# Designing a minibinder against a GNAT acetyltransferase

A tryptophan sits in one of this target's helices, with a phenylalanine and a histidine close by and acidic side chains not far off. The target is a GNAT family acetyltransferase from Bacillota, possibly a single domain of the full protein.

Target sequence: MITLTPYQPKYRQSTLKRNEAFWGFHRDLVQKTEEQQPDEQERLMMQDLENWTSKDHWLFVILQDEQDVGFVHLQRIGSIVVQLEDVFVDEAMRGQGIASQAILLAEQQAQKIPGIEAMTLQVVTRNEAALRLYHKLGYDTMSMVTLRKEFGENHRDRQAEFLGMTFQI

Starting binder: SPERDDAELMLQFKIRQAAANFLYRVREAIEENAGSPEEEIERLIEALREHYEKTVEHLEELFEFGRAPFNV

Folding the sequences together gives this model.
Amino acid sequence: MITLTPYQPKYRQSTLKRNEAFWGFHRDLVQKTEEQQPDEQERLMMQDLENWTSKDHWLFVILQDEQDVGFVHLQRIGSIVVQLEDVFVDEAMRGQGIASQAILLAEQQAQKIPGIEAMTLQVVTRNEAALRLYHKLGYDTMSMVTLRKEFGENHRDRQAEFLGMTFQI
Amino acid sequence: SPERDDAELMLQFKIRQAAANFLYRVREAIEENAGSPEEEIERLIEALREHYEKTVEHLEELFEFGRAPFNV
Repeated sequence: MITLTPYQPKYRQSTLKRNEAFWGFHRDLVQKTEEQQPDEQERLMMQDLENWTSKDHWLFVILQDEQDVGFVHLQRIGSIVVQLEDVFVDEAMRGQGIASQAILLAEQQAQKIPGIEAMTLQVVTRNEAALRLYHKLGYDTMSMVTLRKEFGENHRDRQAEFLGMTFQI
Repeated sequence: SPERDDAELMLQFKIRQAAANFLYRVREAIEENAGSPEEEIERLIEALREHYEKTVEHLEELFEFGRAPFNV
């Protein structure tokens, strides 16, 4: 059974370790190959945790049968919108629908906040897996896109069809 | 790389969101505290500004060390 519990200090070490793994995923995604500075990485992860537990932020720990397996971070943007900022599930626990269930539970938490009318998120077009997940969960309202014209060489190696037009992604 | 380009664009969006939230909260602080001494309102705004600057610095540091500000 998947549940969310508000972050508590007893989850500090596991949350920092998960954020470190999340950080490693991001570095691989952007193809950063530079040597990591362990002291600086630890400082940045602790600063994330401080920010994520501050006013207008909500950090939840994902529990599967009372065992912590991930986190969800939400942030209020303006007066009526909560943004889904970060979702992480332990690699060993992926492929079981845990992230989907955690997001649905986070939506229920956001709806308890007075004045909140919507949840939004931002996802890069190259992340097809995340897009498919969010669309399945009802995130099918699209308002704005960012379009880019390269004045030099275009290094994009994928394409997508949208509204009958081909885009480089 | 396309991945680095997308990460930088997302960083700029998050900085703009932080700036917009800062200005929104400044307006809110002024409106909710209209009867308060001006010095107390100025102190609240200064705290909001410090938080905004710390947020931007943190976002930039994360980007420099390779954290893409992507959701999920």

The binder has 72 residues, forming two helices and a tail. Helix 1 runs past the target's strands and the loops carrying R126, R148 and R156. Helix 2 and the tail meet the target's helices around that tryptophan, W23.

Every structure and outcome here is predicted by computer, and none is measured. Each round alters the running best, initially the starting binder, and a change is carried forward only if the result is superior.

## The two ends of the chain

Round 1 tries F70I/N71M, and the pair is level with the running best by the score. In the binder's tail, F70 rests against the target's L29 and V124, while N71 lies against E85 and hydrogen-bonds to the backbone of L84 and Q122. Both replacements merely graze the target, so the original contacts appear dispensable.

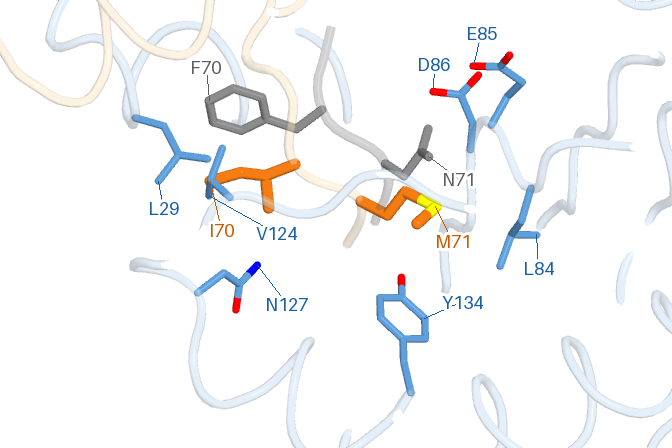
F70I/N71M near the target's L29, L84, E85 and V124, with old side chains in gray, new ones in orange and target residues in blue. Each close-up shows one of several predicted models, with close polar atoms joined by dashes; the description keeps to bonds found in a majority of the models.

Round 2, S1W/K14G, is inferior by the score. At the binder's tip, tryptophan turns a faint touch on the target's Q31 into packing and a hydrogen bond, and the tail gains contacts too. But glycine removes K14's salt bridge to the target's E85 and is a poor helix former. That is the likelier cost, though neither change is tested alone.

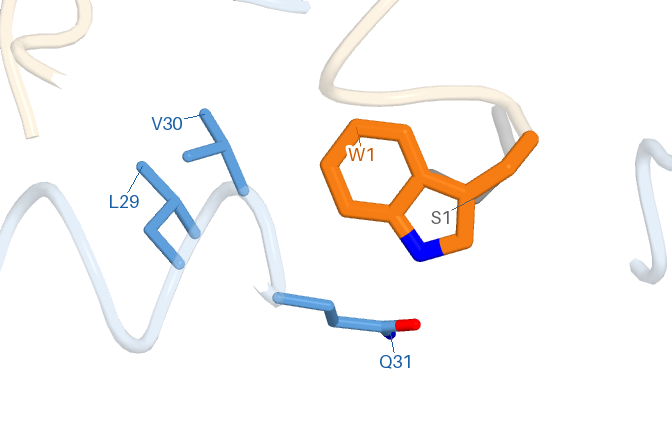
S1W beside the target's L29, V30 and Q31.

With N71E alone, round 3 ends in a tie. The longer, charged side chain gives up asparagine's hydrogen bonds and only brushes the target's F22, H26 and N127. Binder F70 also leaves L29, again at no evident cost.

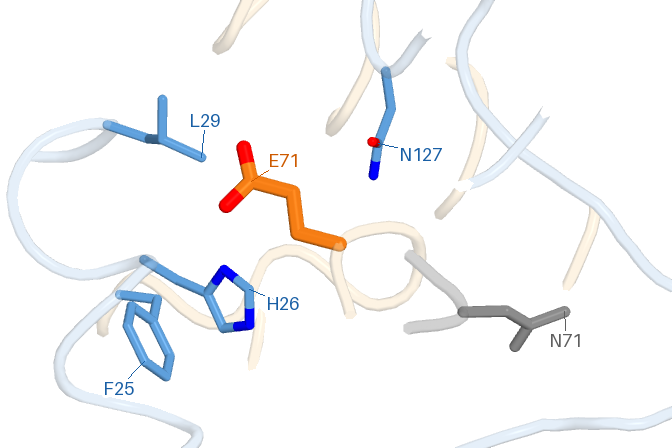
N71E near the target's F25, H26 and N127, with the old binder laid onto the new pose.

In round 4, G66W/V72I leaves the score about where it was. The binder's terminal isoleucine settles against the target's V87, which valine only skimmed. Tryptophan, just past helix 2, finds little to hold, and its neighbors F65 and R67 come away from the target's W23. Gains and losses may cancel.

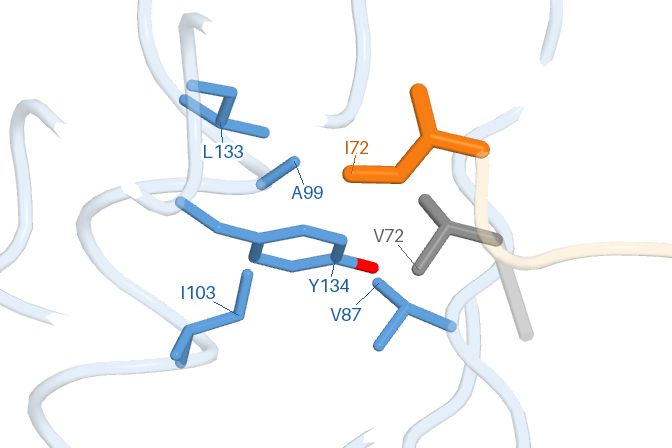
V72I with the target's V87, L133 and Y134.

## The end of helix 2

Round 5 makes the single change L62F, which proves inferior by the score. The binder's leucine leans on the target's W23, and phenylalanine extends that contact to L44, M45 and D48. Meanwhile, binder F65 loses W23 and P2 loses H155. A rigid ring may crowd this spot and sit poorly beside an aspartate, so touching more of the target need not help.

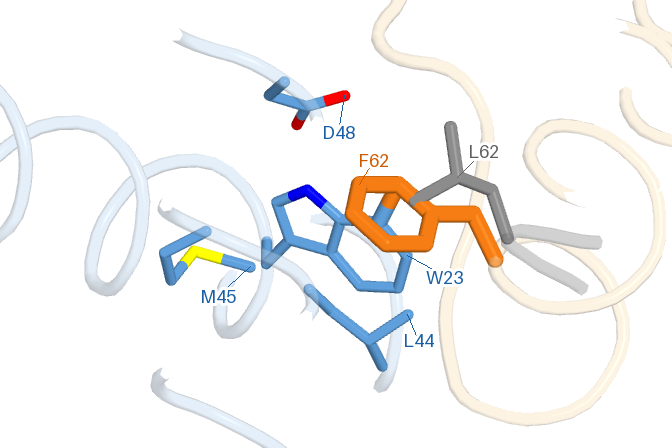
L62F among the target's W23, L44, M45 and D48.

F65K/G66Q, in round 6, scores on a par with the running best. The binder's F65 lies against the target's W23, E40 and L44. Lysine keeps the latter two and forms a salt bridge with E40, although it approaches the positive R43. Glutamine takes up W23 and hydrogen-bonds to R27 and Q41, perhaps offsetting contacts lost along the tail.

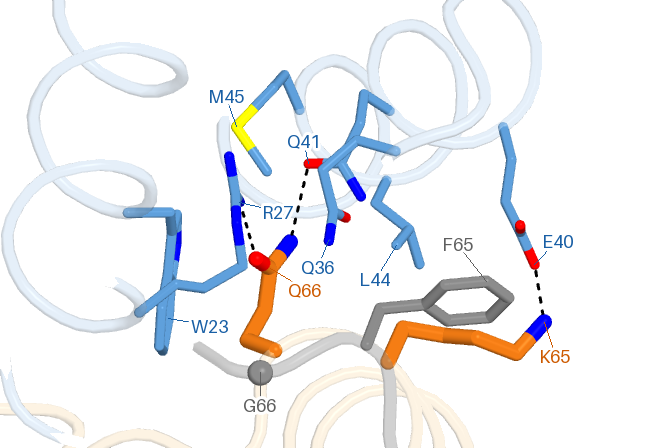
F65K/G66Q with the target's W23, R27, E40, Q41 and L44.

## Helix 1 and the tail

Round 7 brings E3D/A68D, and the score is essentially unmoved. The shorter acid at binder position 3 keeps the salt bridge to the target's R126 but no longer reaches L29 or V30, and binder D6 now pairs with R126 as well. In the tail, aspartate loses alanine's packing and backbone hydrogen bond with the target's H26.

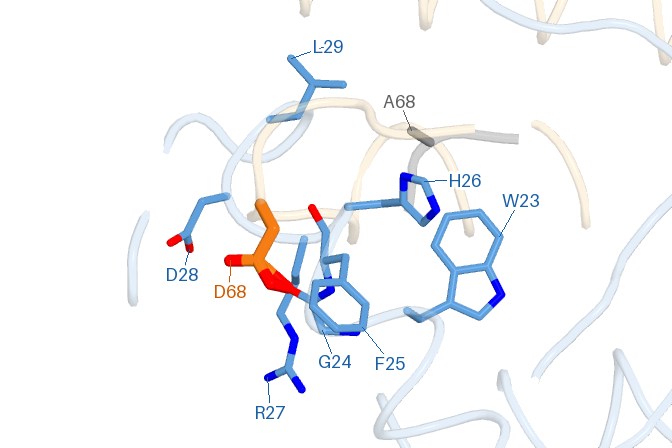
A68D near the target's W23 and H26, with the old binder laid onto the new pose.

For round 8 the changes are D5Y/E64H, another draw. Tyrosine gives up binder D5's salt bridge to the target's R148, but also removes a negative charge near E150, which may compensate. On helix 2, the backbone hydrogen bond from position 64 to the target's K32 disappears.

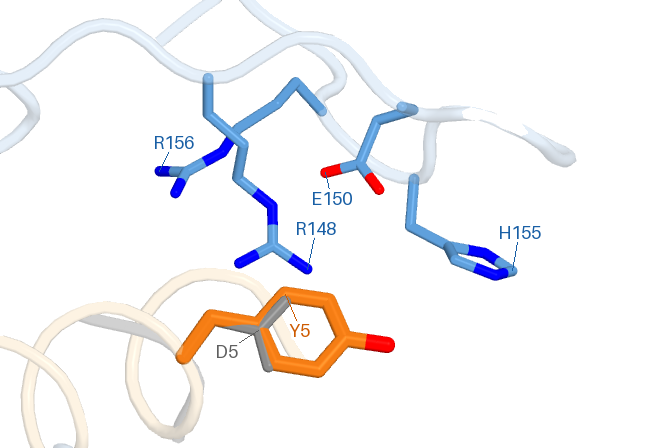
D5Y beside the target's R148, E150 and R156.

G66L/A68V is neither superior nor inferior by the score in round 9. Leucine fits against the target's W23, H26 and R27, where glycine offers almost nothing, while valine loses alanine's hold on H26. The binder shifts, pulling E61 off the target's L44 and F65 off W23. The added hydrophobic surface seems to rearrange the interface without improving it.

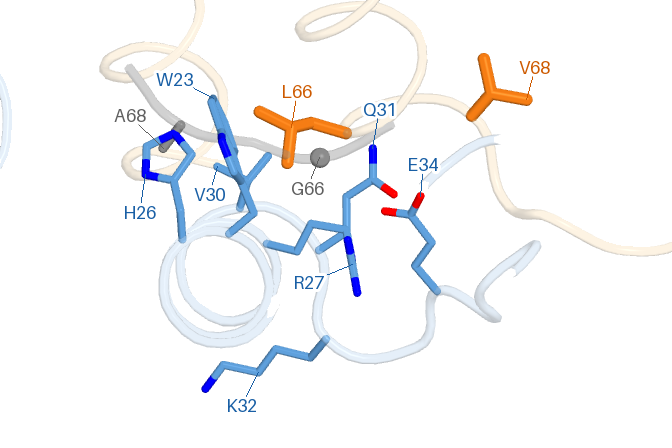
G66L/A68V with the target's W23, H26, R27 and Q31.

Round 10 preserves both charges with D5E/R67K and finishes even. The binder's longer glutamate bridges to the target's R156 as well as R148, but remains near E150. In the tail, R67 lies against F22, W23 and H26 and pairs with D48 and D86. Lysine lets go of F22 and D86 and adds a hydrogen bond to N19.

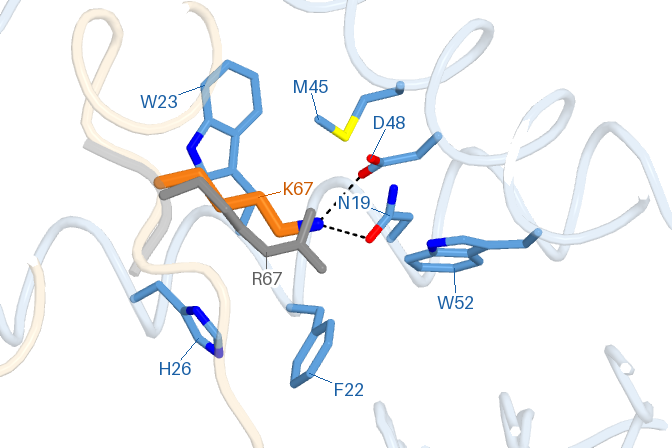
R67K among the target's N19, F22, W23, H26 and D48.

F13Y, in round 11, makes no real difference to the score. The ring on helix 1 moves from the target's T146 to Q122, where the new hydroxyl forms a hydrogen bond. Either aromatic appears acceptable here.

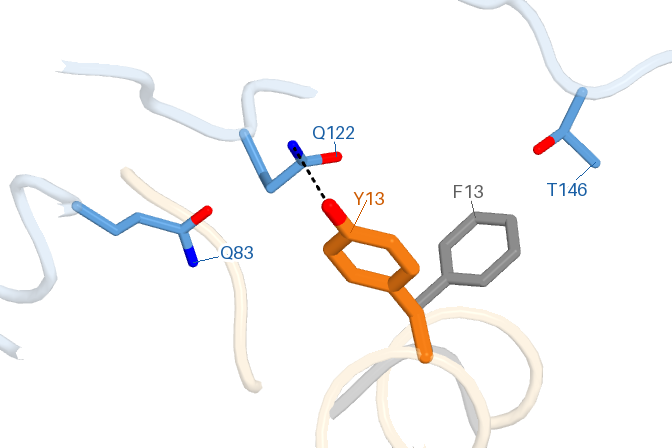
F13Y with the target's Q83, Q122 and T146.

Round 12 tests R67N, which is comparable to the running best. The short, neutral asparagine has no lasting contact with the target, so arginine's salt bridges and aromatic packing all vanish. Binder F13 picks up Q122, but the contacts do not really explain why so large a loss is tolerated.

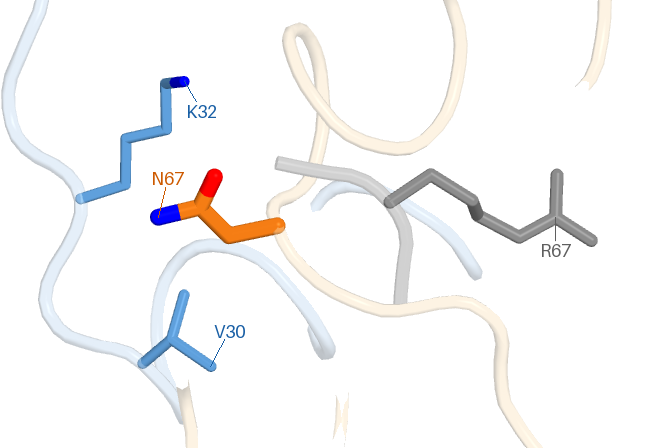
R67N with the target's V30 and K32, the old binder laid onto the new pose.

The score also holds steady for N71D in round 13. Aspartate resembles asparagine in shape, but its side chain cannot donate hydrogen bonds. The links to the target's L84 and Q122 give way to a backbone hydrogen bond with N127.

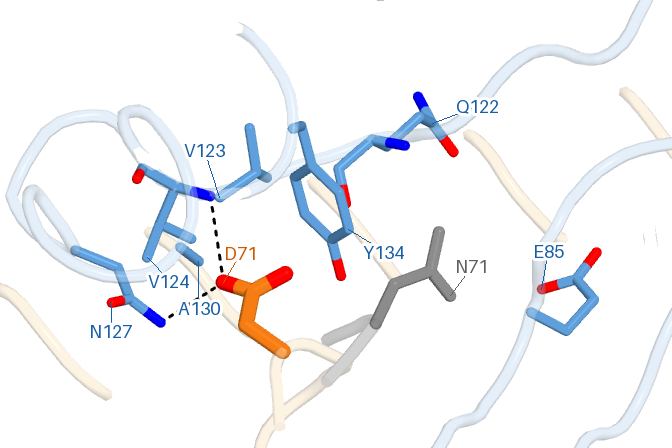
N71D near the target's E85, Q122 and N127.

## The target's arginine-bearing loops

In round 14, P2Y matches the starting binder, which is still the running best. Tyrosine keeps proline's contacts with the target's H155 and R156 and reaches R126 too. Extra surface at this presumably exposed tip brings no predicted advantage.

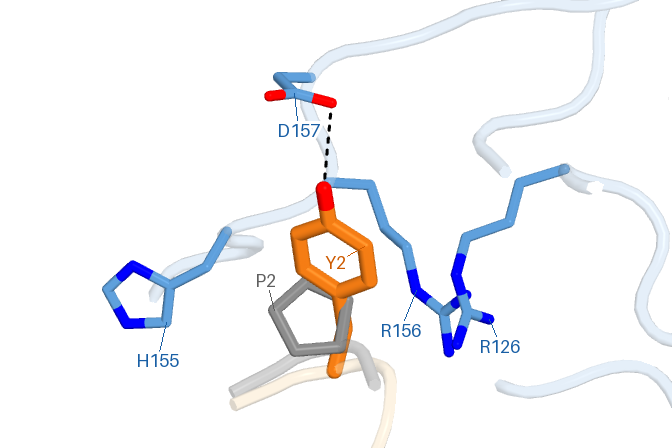
P2Y against the target's R126, H155 and R156.

Round 15 introduces L9D, and it is superior by the score. Leucine on helix 1 rests on the target's T146, whereas aspartate forms a salt bridge with R148. Further along the helix, F13 gains packing with the target's Q122 and K14 a hydrogen bond to it. F13 makes that contact in tied rounds too, so matching the arginine's charge is the more plausible explanation. L9D becomes the running best.

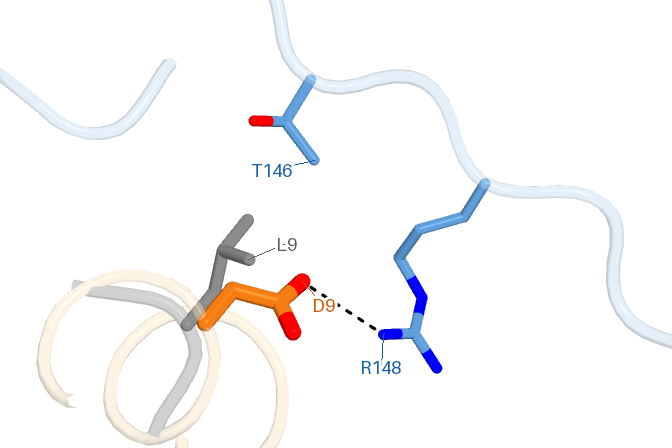
L9D beside the target's T146 and R148.

## Around W23

Round 16 adds L62K/V72I to the L9D design, and the result is superior by the score. Lysine's hydrocarbon stem keeps leucine's contact with the target's W23, while its charged tip pairs with D48. A flexible, positive side chain plausibly suits this spot in a way that phenylalanine does not. Binder V72, which in the L9D design rests on the target's F25 and H26, also reaches F22 once it is isoleucine. Nearby, F65 trades W23 for Q41. Both changes are kept, and since neither is tested alone, the credit cannot be divided.

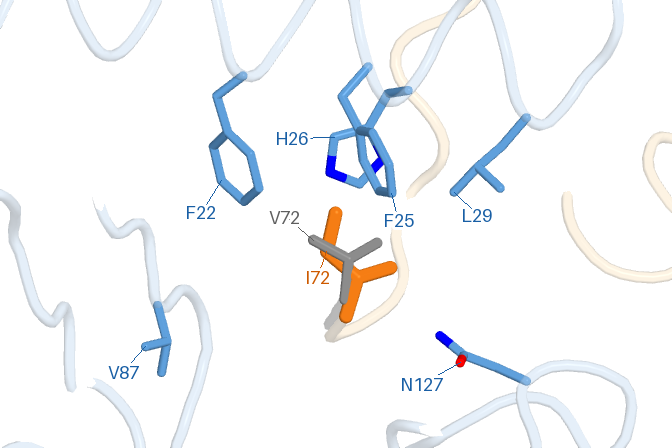
V72I against the target's F22, F25 and H26.

## The resulting interface

The overall best is L9D/L62K/V72I. It is far superior to the start by the score, and its interface is predicted with confidence.

Final binder: SPERDDAEDMLQFKIRQAAANFLYRVREAIEENAGSPEEEIERLIEALREHYEKTVEHLEEKFEFGRAPFNI

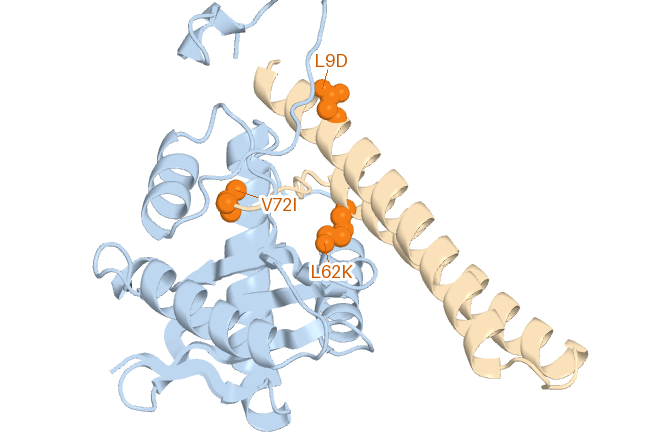
The whole final complex, with the target in pale blue, the binder in pale orange and side chains that differ from the start as orange spheres.

## What this target wants

The predictions favor acids early in helix 1, facing the target's arginines: binder E3 meets R126, D6 meets R156, and D5 and D9 meet R148. The acid at position 9 has the clearest support, because it improves the design on its own. Further along, the models favor keeping a positive K14 opposite the target's E85, with an aromatic at position 13 against Q122. Binder Q17, N21, Y24 and R25 continue the interface across Q83, G78, S79 and D56, but are never varied.

On helix 2, the untested H58 hydrogen-bonds to the target's Q47 and D48. The predictions favor lysine at position 62, spanning W23 and D48, together with isoleucine at position 72 against F22, F25 and H26. Binder positions 65 to 68, 70 and 71 make extensive contacts, yet accept quite different side chains.

The predictions argue against phenylalanine at position 62, and against glycine at 14 combined with tryptophan at 1. Added bulk at positions 2 and 66 shows no benefit in the variants tried. Both improving rounds replace a leucine with a charge opposite to that of a nearby target residue.